The target is tributyrin esterase from Planctomycetota.

Target sequence: MTKEPQQPDHSFDISQMSDSELRSAMQSIPCQSDEDAPAPLVELTGLQGQHSAMMRCEMPLRFQATGELGDYAFAFCRDADVRLDGNVGHGAGDGMCGGVVLITGNAGCGLGSAMTGGTLAVYGSAGDRVGSAMRGGSIFVRGSVGDDTGAGALGGTIVVGGDAGDRLGDGLNNVTVFLRGKAKSLAPGVIEAPLRKREEVRLGLLLMGASIRGSASEFRRIIPKARLDAEEAGAGEIRPNWR

Starting minibinder sequence: GLNLSELDAREMIEILRIIRSLLRRALRFGYAPFPDEVFRFIAEIIIDFNEILKEREGEDAEEAKRLLREAKRLIKRYAKRFGVDDSGYDLDGD

Predicted structure:
């Protein structure tokens, strides 16, 4: 936690509200006219495993919540700064294109699937298919991930602080996976490579953005073997795959 | 500071975009400053890139210089907003 919680400017009990009622209530929050003032703090209460919570959130608000959400939490989020002290189900952050979502507990399968932008962090562990089909943004899992992490990903960054399951990096294109633990197996055509100094600086900044403390130097890159071969041949630098 | 001279201009662009995102988020959503070590890390990168980019030419180097100018404006605004003493850093450069 970066600081003690302040008193919220607004509070909503989502167990008593539909998604449209919550969206309307958030849209009624006065626009800040002082550009030097931070965004309003909104507390969410009544978390009881609701599915599709905070779907398509595009309000420039800070959210604090404690409890459990179900599947597709924060799906298609475009804007917002969110801290959830608790767990989420499958498909958290699916299609997310902006904002920052920090989840201190665990996530299910499909974390950040089809993500195009933003930052999505899980401080516990996540299930299978983390970042599948992602095209941009950053996904952080401090704990372990399951099988098929990064499957079919075309852009973005995935950071895994624990172990990974089978077929890590299947079909990776312009995606870098940073791994601290061990993979049960790598997909064909990818390889572990050590970080260069340039990745250490970049990953260090990325970890700061996810509010994750720790040393970037403990990680390795999971990259296509062809990219490593090109780096070693000195055939000009390939841009790091972070979008 | 940091010895970042081995980075090429494209890598500097990518790092500067991350710094921009961090500073913009802090200005938009933050109620308190970064920890001191985070500010120092960002400031030192900006200072190092400013010196390195003086010797770089090309389209990528010009984009990196543009992003660097933006990062300088953002970190100065950040320092003013949160009362951070930035007098030990040359953040007012061209």
């Amino acid at each position: 936690m970066t600081k003690e919680p302040q008193q919220p400017d607004h509070s909503f009990d989502i167990s008593q509200m539909s998604d449209s009622e919550l969206r309307s209530a958030m849209q009624s929050i006065p626009c800040q006219s002082d550009e030097d003032a931070p965004a309003p703090l909104v507390e969410l209460t009544g978390l009881q495993g609701q599915h599709s919570a905070m779907m398509r959130c595009e309000m420039p608000l800070r959210f604090q919540a404690t409890g459990e959400l179900g599947d597709y939490a924060f799906a298609f989020c475009r804007d917002a700064d969110v801290r959830l002290d608790g767990n989420v189900g499958h498909g958290a952050g699916d299609g997310m294109c902006g904002g920052v979502v920090l989840i201190t507990g665990n996530a299910g399968c499909g974390l950040g699937s089809a993500m195009t932008g933003g930052t999505l962090a899980v401080y516990g562990s996540a299930g299978d298919r983390v970042g599948s089909a992602m095209r941009g943004g950053s996904i952080f899992v401090r704990g372990s991930v399951g099988d098929d992490t990064g499957a079919g990903a075309l852009g973005g960054t995935i950071v895994v602080g624990g172990d990974a399951g089978d077929r890590l990096g299947d079909g990776l294109n312009n995606v870098t996976v940073f791994l601290r633990g061990k993979a049960k197996s790598l997909a064909p055509g990818v390889i572990e490579a050590p970080l260069r100094k340039r990745e250490e600086v970049r990953l260090g900044l990325l970890l700061m953005g996810a509010s994750i403390r720790g040393s970037a130097s403990e990680f390795r890159r999971i990259i296509p073997k062809a990219r490593l071969d090109a780096e070693e041949a000195g055939a000009g630098e390939i841009r790091p795959n972070w979008r | 500071g940091l010895n970042l001279s081995e980075l090429d201009a494209r890598e500097m662009i990518e790092i500067l975009r991350i710094i921009r995102s961090l500073l913009r988020r802090a200005l938009r959503f933050g109620y308190a400053p970064f920890p001191d070590e985070v500010f120092r890390f960002i400031a030192e990168i900006i200072i190092d890139f400013n010196e390195i980019l003086k010797e770089r030419e090309g389209e990528d180097a010009e984009e990196a210089k543009r992003l660097l100018r933006e990062a300088k404006r953002l970190i100065k605004r950040y320092a003013k907003r949160f009362g951070v003493d930035d007098s030990g850093y040359d953040l007012d450069g061209d």

All structures and changes in binding described here were predicted by computation, and none was measured.

The first design changed the binder's Leu22 to Gln and Tyr31 to Ile. Leu22 had rested against the target's Leu205, and Tyr31 against its Arg62. The pair was classified as affinity-reducing in the prediction. Gln22 hydrogen-bonded to the backbone of Leu205, while Ile31 lay against the target's Asp81. A hydrogen bond may have been poor compensation for nonpolar packing, though either change could have been responsible.

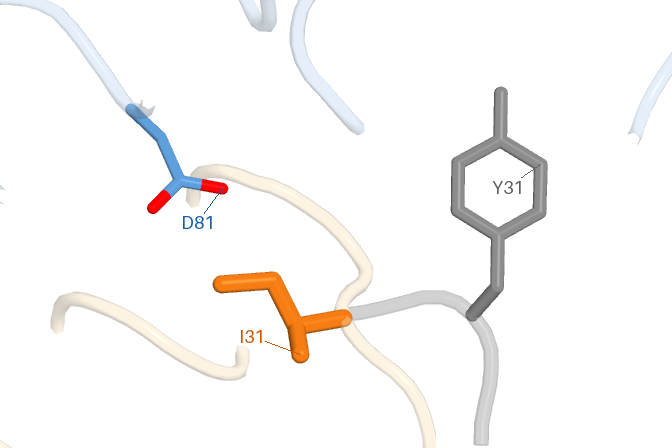
Tyr31 to Ile near the target's Asp81, with the old binder laid onto the new pose; in the close-ups, old side chains are gray, new ones orange and target residues blue. Each close-up shows one of several predicted models, with close polar atoms joined by dashes; only those that persist from model to model count as bonds in the text.

The starting sequence remained the working design, and next received Tyr31 to Phe and Phe41 to Leu. Tyr31 had touched the target's Arg62, and Phe41 its Val201, Leu205 and Met208. With these changes, the binder ended up with weaker predicted binding. Phe31 kept Arg62 and reached the target's Gln6 and Pro38, but Leu41 retained only Met208. Thinner coverage of the target's nonpolar helix face was a plausible cause.

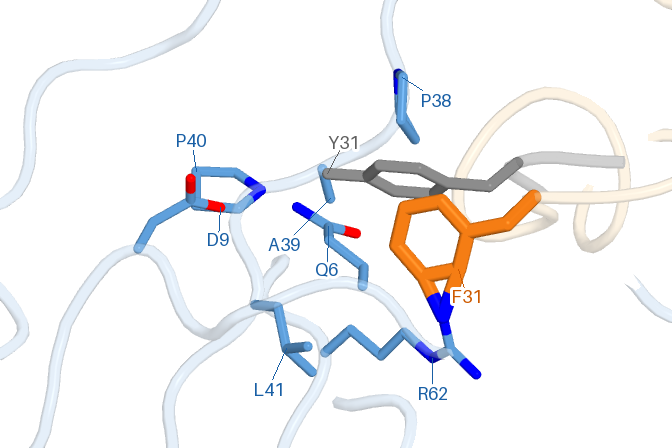
Tyr31 to Phe, with target residues including Gln6, Pro38 and Arg62.

Glu14, on the binder's first helix, had no steady target contact and was changed to Val. Under this variant, interaction with the target was predicted to be disfavoured. Val14 touched the target's Arg202, but the binder's Arg28 lost its packing on the target's Pro60, and Tyr31 came away from Arg62. Valine suits helices less well than glutamate, and the change also removed a negative charge near an arginine; either might have mattered.

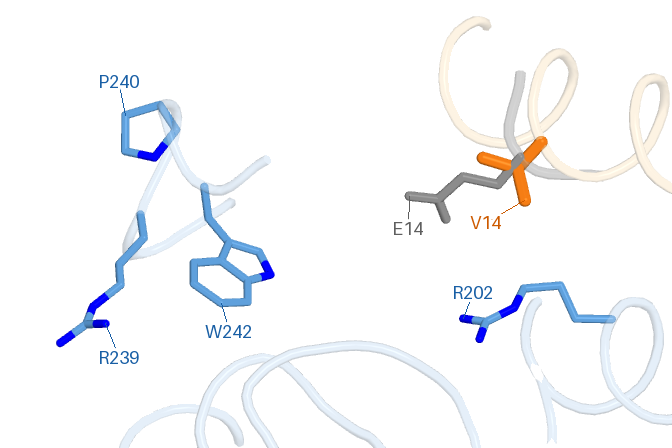
Glu14 to Val, with the target's Arg202, Arg239, Pro240 and Trp242.

Phe41, the second-helix residue lying on the target's Val201, Leu205 and Met208, was then changed to Tyr. Swapped into the working design, it left predicted binding essentially unaltered, and Phe was kept. Tyr41 still covered Leu205 and Met208, suggesting that an aromatic ring preserved the packing that counted. A salt bridge from the binder's Glu37 to the target's Arg213 disappeared without evident cost.

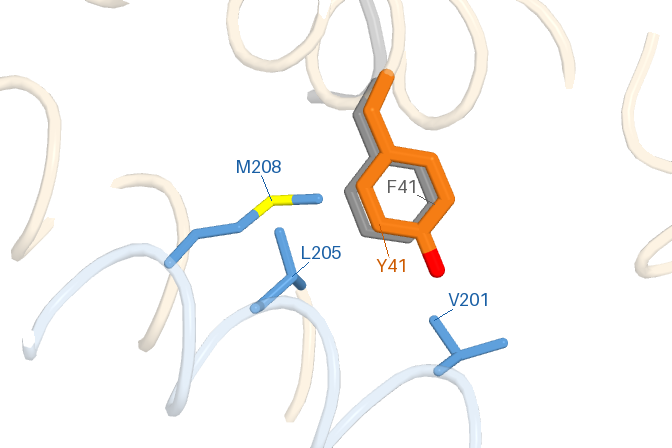
Phe41 to Tyr, with the target's Val201, Leu205 and Met208.

Another design changed Arg81 to Lys in the binder's third helix. The arginine had leaned on the target's Asp36 and hydrogen-bonded to its backbone. The predicted classification was affinity-neutral, so Arg stayed. Lys81 lost the packing but kept the hydrogen bond, which either long, positive side chain could apparently supply.

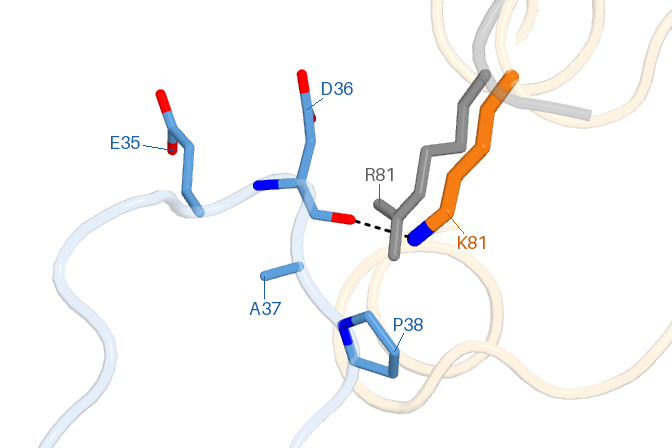
Arg81 to Lys beside the target's Glu35, Asp36, Ala37 and Pro38.

Glu11 to Gln was combined with Glu14 to Phe. The binder's Glu11 had both packing and a salt bridge with the target's Arg198, whereas Glu14 had no regular partner. This binder ended up with far weaker predicted binding. Gln11 still lay on Arg198 without the salt bridge, and Phe14 touched the target's Arg202. Removing both acids beside these arginines, with little gained in exchange, probably hurt, but their shares could not be separated.

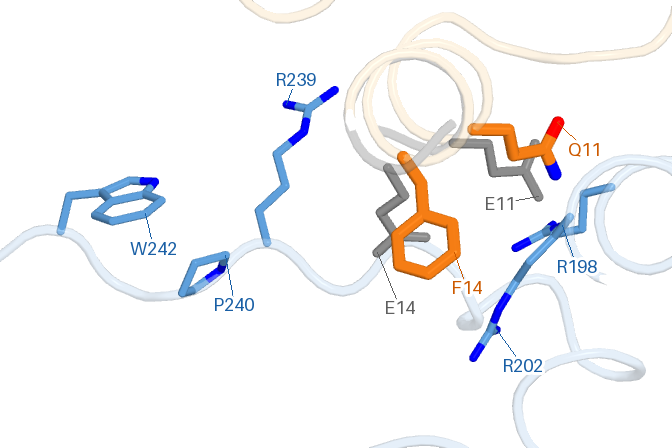
Glu11 to Gln and Glu14 to Phe, with target residues including Arg198 and Arg202.

The following design changed only Glu11 to Arg, replacing the salt-bridge partner of the target's Arg198. The modelled interaction was disfavoured. Arg11 still packed against Arg198, but now brought positive charge close to positive charge. Repulsion was the likely explanation.

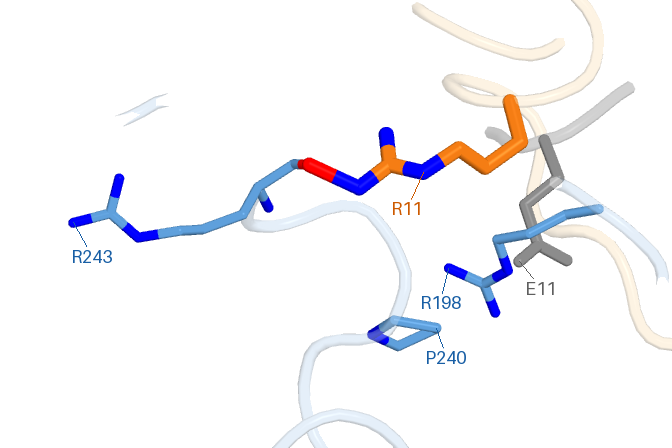
Glu11 to Arg, with the target's Arg198, Pro240 and Arg243.

Next came Glu14 to Leu with Tyr31 to Asn. Of the old residues, only Tyr31 had a steady contact, with the target's Arg62. Put into the working design, the changes impaired predicted binding. Leu14 found no lasting partner, Asn31 merely grazed the target's Glu4, and the backbone of the binder's Phe29 lost its hydrogen bond to Arg62. Removing the ring may have loosened this loop, although the change at position 14 could also have contributed.

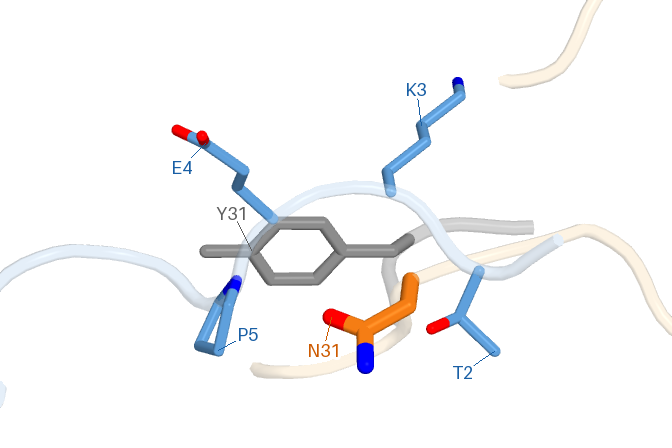
Tyr31 to Asn near the target's Thr2, Lys3, Glu4 and Pro5, with the old binder laid onto the new pose.

Leu22 to Glu was paired with Arg77 to Glu. Leu22 had packed against the target's Leu205, and Arg77 had only brushed its Glu35 and Asp36. The prediction classed this design as strongly affinity-reducing. Glu22 lay against the target's Met208 and Gly209, Glu77 held no steady contact, and the binder's Ile42 took over from Phe41 on Met208. Both new charges seemed poorly placed, one on a nonpolar surface and the other near an acidic loop.

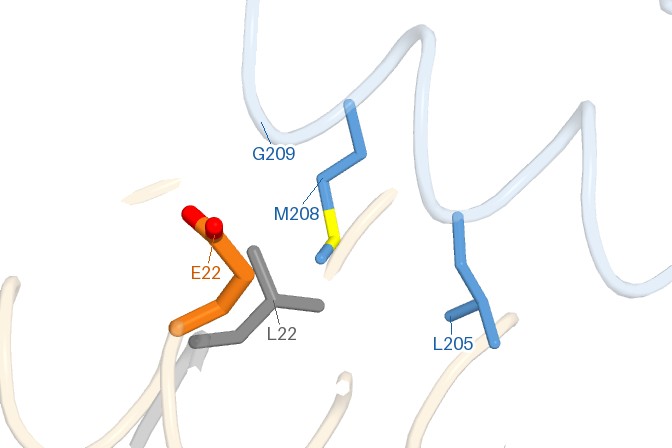
Leu22 to Glu, with the target's Leu205, Met208 and Gly209.

The binder's own Asp36, a second-helix residue with no steady target contact, was changed to Glu. The binder was predicted to bind about as well as before, and the change was not kept. Glu36 did not engage the target either, so a slightly longer acid presumably made little difference.

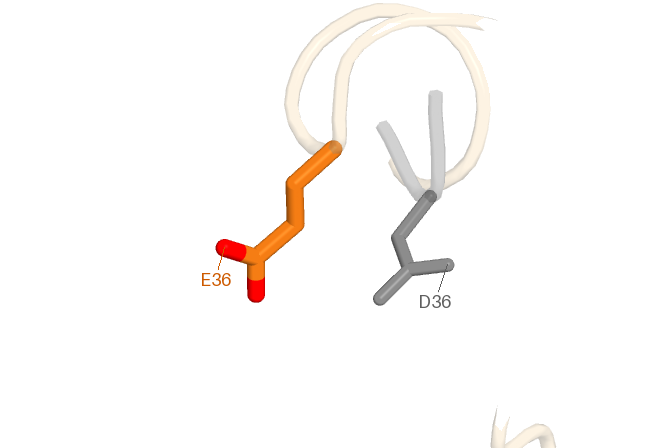
Asp36 to Glu in the binder, with no target residue near enough to be drawn.

A further design joined Glu11 to Arg with Glu14 to Met. Glu11 had paired with the target's Arg198, while Glu14 had no settled contact. Under this variant, interaction was predicted to be heavily disfavoured. The binder could not be placed on the target with confidence, so no new contacts could be trusted. Since Arg11 alone had done less damage, replacing Glu14 probably compounded the charge mismatch.

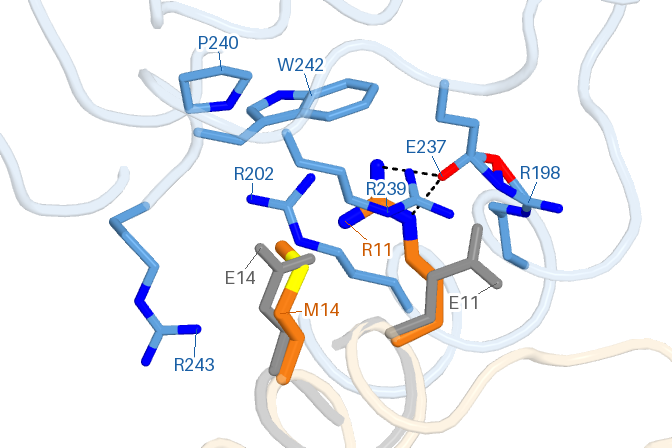
Glu11 to Arg and Glu14 to Met, with target residues including Arg198, Arg202 and Arg239.

In the binder's second helix, Ile45 to Thr was tried with Ile46 to Val. Ile45 had rested on the target's Leu205, and Ile46 had no steady contact. Introduced into the working design, the pair weakened predicted binding. Neither new residue held on to the target, although the binder's Leu2 picked up the target's Val201. The smaller, more polar Thr45 probably left Leu205 less well covered, and Val46 may have affected the binder's own packing.

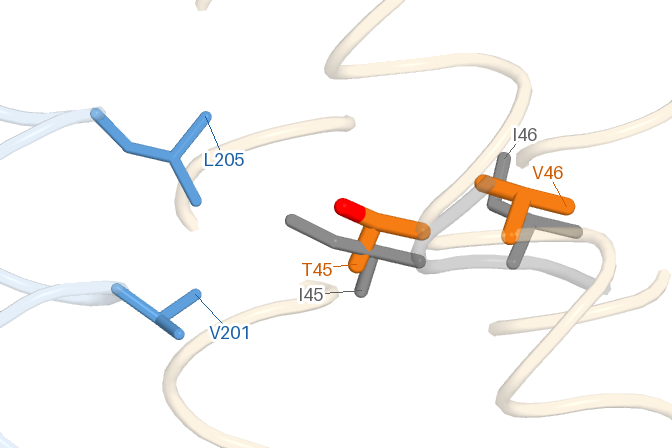
Ile45 to Thr and Ile46 to Val, with the target's Val201 and Leu205.

Leu22 to Asn was then made alone, again replacing the side chain that lay on the target's Leu205. Its predicted classification was affinity-reducing. Like Gln before it, Asn22 exchanged packing for a hydrogen bond to the Leu205 backbone. With no second change involved, this was clearer evidence that the position preferred a nonpolar residue.

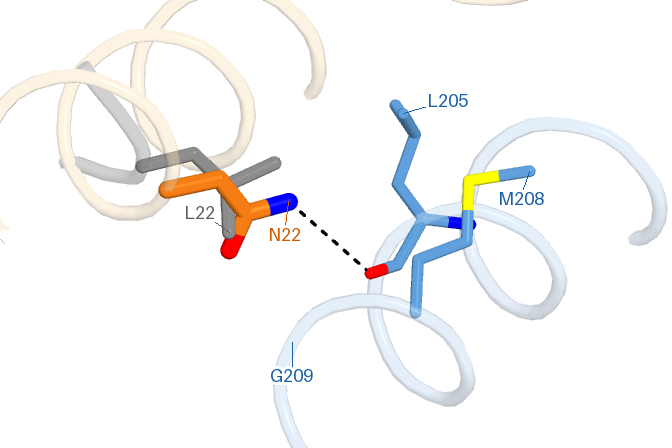
Leu22 to Asn, with the target's Leu205, Met208 and Gly209.

Leu7, in the loop before the binder's first helix, had touched the target's Arg198 and was changed to Phe. The binder ended up binding better in the prediction, and this became the working design. Phe7 spread across the target's Lys197, Arg198 and Val201, and the binder's Ile15 gained contact with the target's Arg202. Lysine and arginine have long hydrocarbon stems beneath their charges, and the broad ring probably covered these better than leucine had.

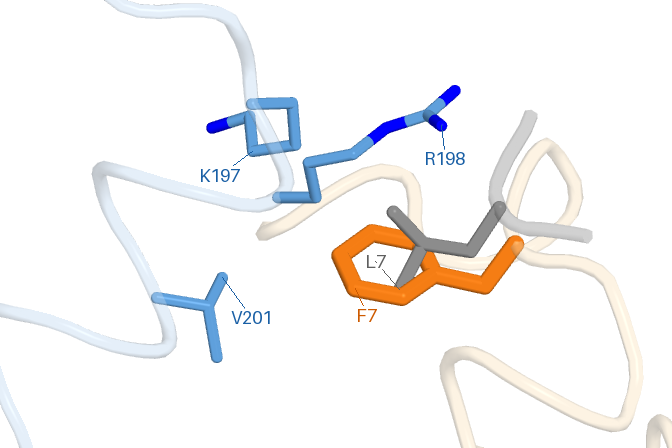
Leu7 to Phe, with the target's Lys197, Arg198 and Val201.

On the Phe7 background, Arg28 to His was combined with Phe41 to Val. Arg28 had a salt bridge with the target's Asp79, packing on its Pro60 and a backbone hydrogen bond to its Ala39. Phe41 had covered the target's Val201, Leu205 and Met208. Interaction was predicted to be strongly disfavoured. His28 kept only the backbone bond, and Val41 only Met208. Shorter side chains had thinned separate parts of the interface, and either loss may have dominated.

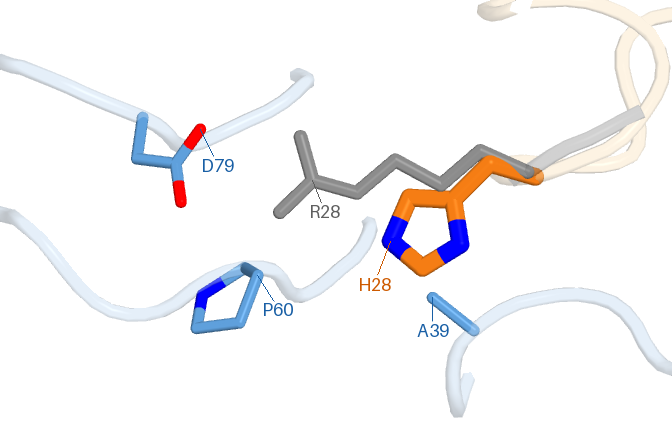
Arg28 to His, with the target's Ala39, Pro60 and Asp79.

Arg77, which in the working design now formed a salt bridge with the target's Asp36, was changed to Met. The swap did not appreciably alter predicted binding, and Arg was retained. Met77 lay against the target's Glu35, while the binder's Tyr31 gained packing on the target's Gln6 and a hydrogen bond to its Arg62. Either the salt bridge was worth little or these contacts offset its loss.

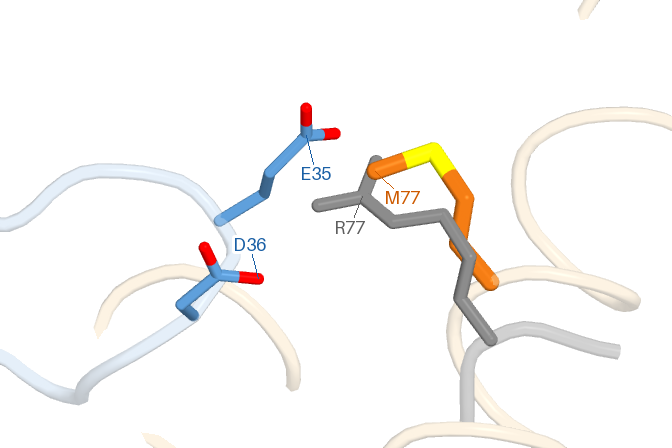
Arg77 to Met, with the target's Glu35 and Asp36.

Glu11 to Asp was tried together with Phe34 to Trp. Glu11 had packed and paired with the target's Arg198, and Phe34, in a binder loop, had no steady contact. The design was classified as affinity-enhancing in the prediction, and both changes entered the working design. Asp11 kept the Arg198 interactions and added a salt bridge to the target's Arg239, as did the binder's Asp8. Trp34 showed no steady contact. The added charge pairs offered a likely reason, but neither change was tested alone.

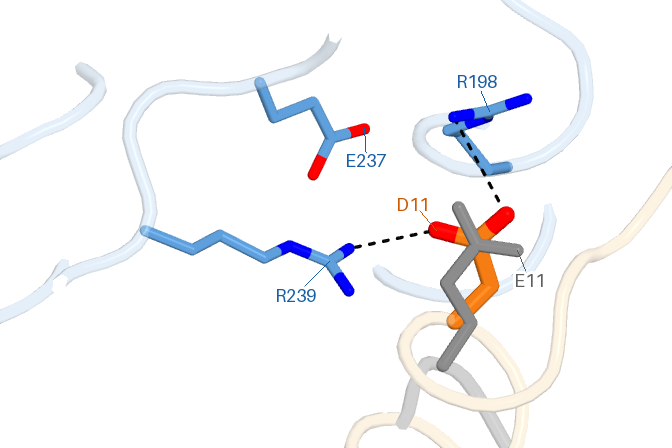
Glu11 to Asp, with the target's Arg198, Glu237 and Arg239.

Asp11, with its packing on the target's Arg198 and salt bridges to Arg198 and Arg239, was then changed to Trp. The binder ended up with stronger predicted binding, and Trp11 was kept. It lay across the target's Arg198 and Val201, taking over Val201 from Phe7. The salt bridges from both Asp11 and Asp8 were gone. Elsewhere, the binder's Leu22 moved from Leu205 to Met208 and Gly209, and its Arg28 packed against Pro60. An acid was therefore not essential at position 11: a large ring apparently more than repaid the lost charge pairs, which the smaller Gln had not seemed to do.

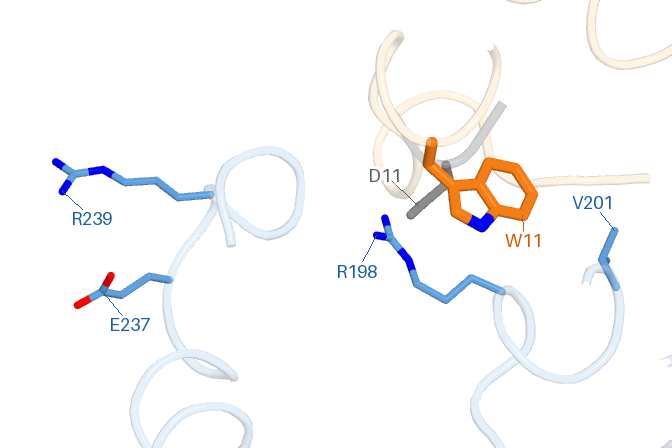
Asp11 to Trp, with the target's Arg198, Val201, Glu237 and Arg239.

This was the best design overall, carrying Leu7 to Phe, Glu11 to Trp and Phe34 to Trp. It was predicted to bind far better than the starting sequence, and its interface was modelled with confidence.

Final minibinder sequence: GLNLSEFDARWMIEILRIIRSLLRRALRFGYAPWPDEVFRFIAEIIIDFNEILKEREGEDAEEAKRLLREAKRLIKRYAKRFGVDDSGYDLDGD

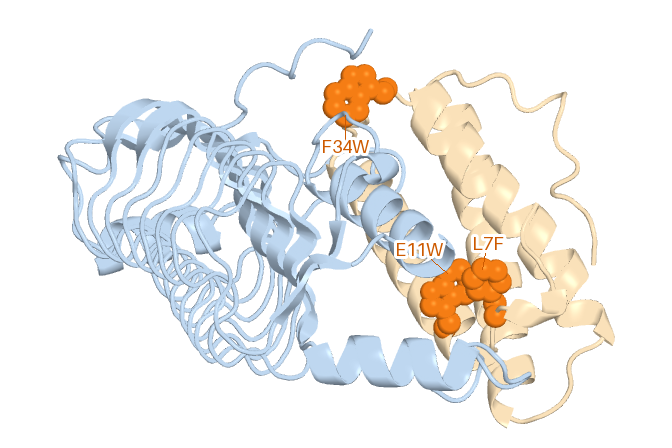
The final complex, with the target pale blue, the binder pale orange and side chains that differ from the start as orange spheres.

Taken together, the predictions favoured broad nonpolar coverage of the target helix running from Lys197 to Gly209. At its positively charged end, aromatic rings at binder positions 7 and 11 suited the stems of Lys197 and Arg198 and the neighbouring Val201. Further along, the binder's Ile15, Ile18, Ile19, Leu22, Val38, Phe41, Ile42 and Ile45 covered the face around Leu205 and Met208. Position 22 was best left nonpolar, and position 41 accepted either Phe or Tyr. Trp34 reached the target's Ser211, Ile212 and Arg213 in the final model, though its own contribution remained unknown.

Around that core, the favoured design matched the target's charges. The binder's Glu14 paired with Arg202 in the final model, which may explain why every design replacing it fared worse. Its Arg25 and Arg28 paired with the target's Asp81 and Asp79, while the rings of Phe29 and Tyr31 lay against Arg62. Position 81 tolerated Lys and position 77 tolerated Met. The bridge from Glu37 to the target's Arg213 came and went regardless of outcome, making it a poor guide.

The predictions argued against positive charge at binder position 11, polar residues at 22 and nonpolar replacements at 14. Smaller side chains at 28, 31, 41 and 45 also appeared only in designs with weaker predicted binding, although each came with a second change, so those warnings were less certain.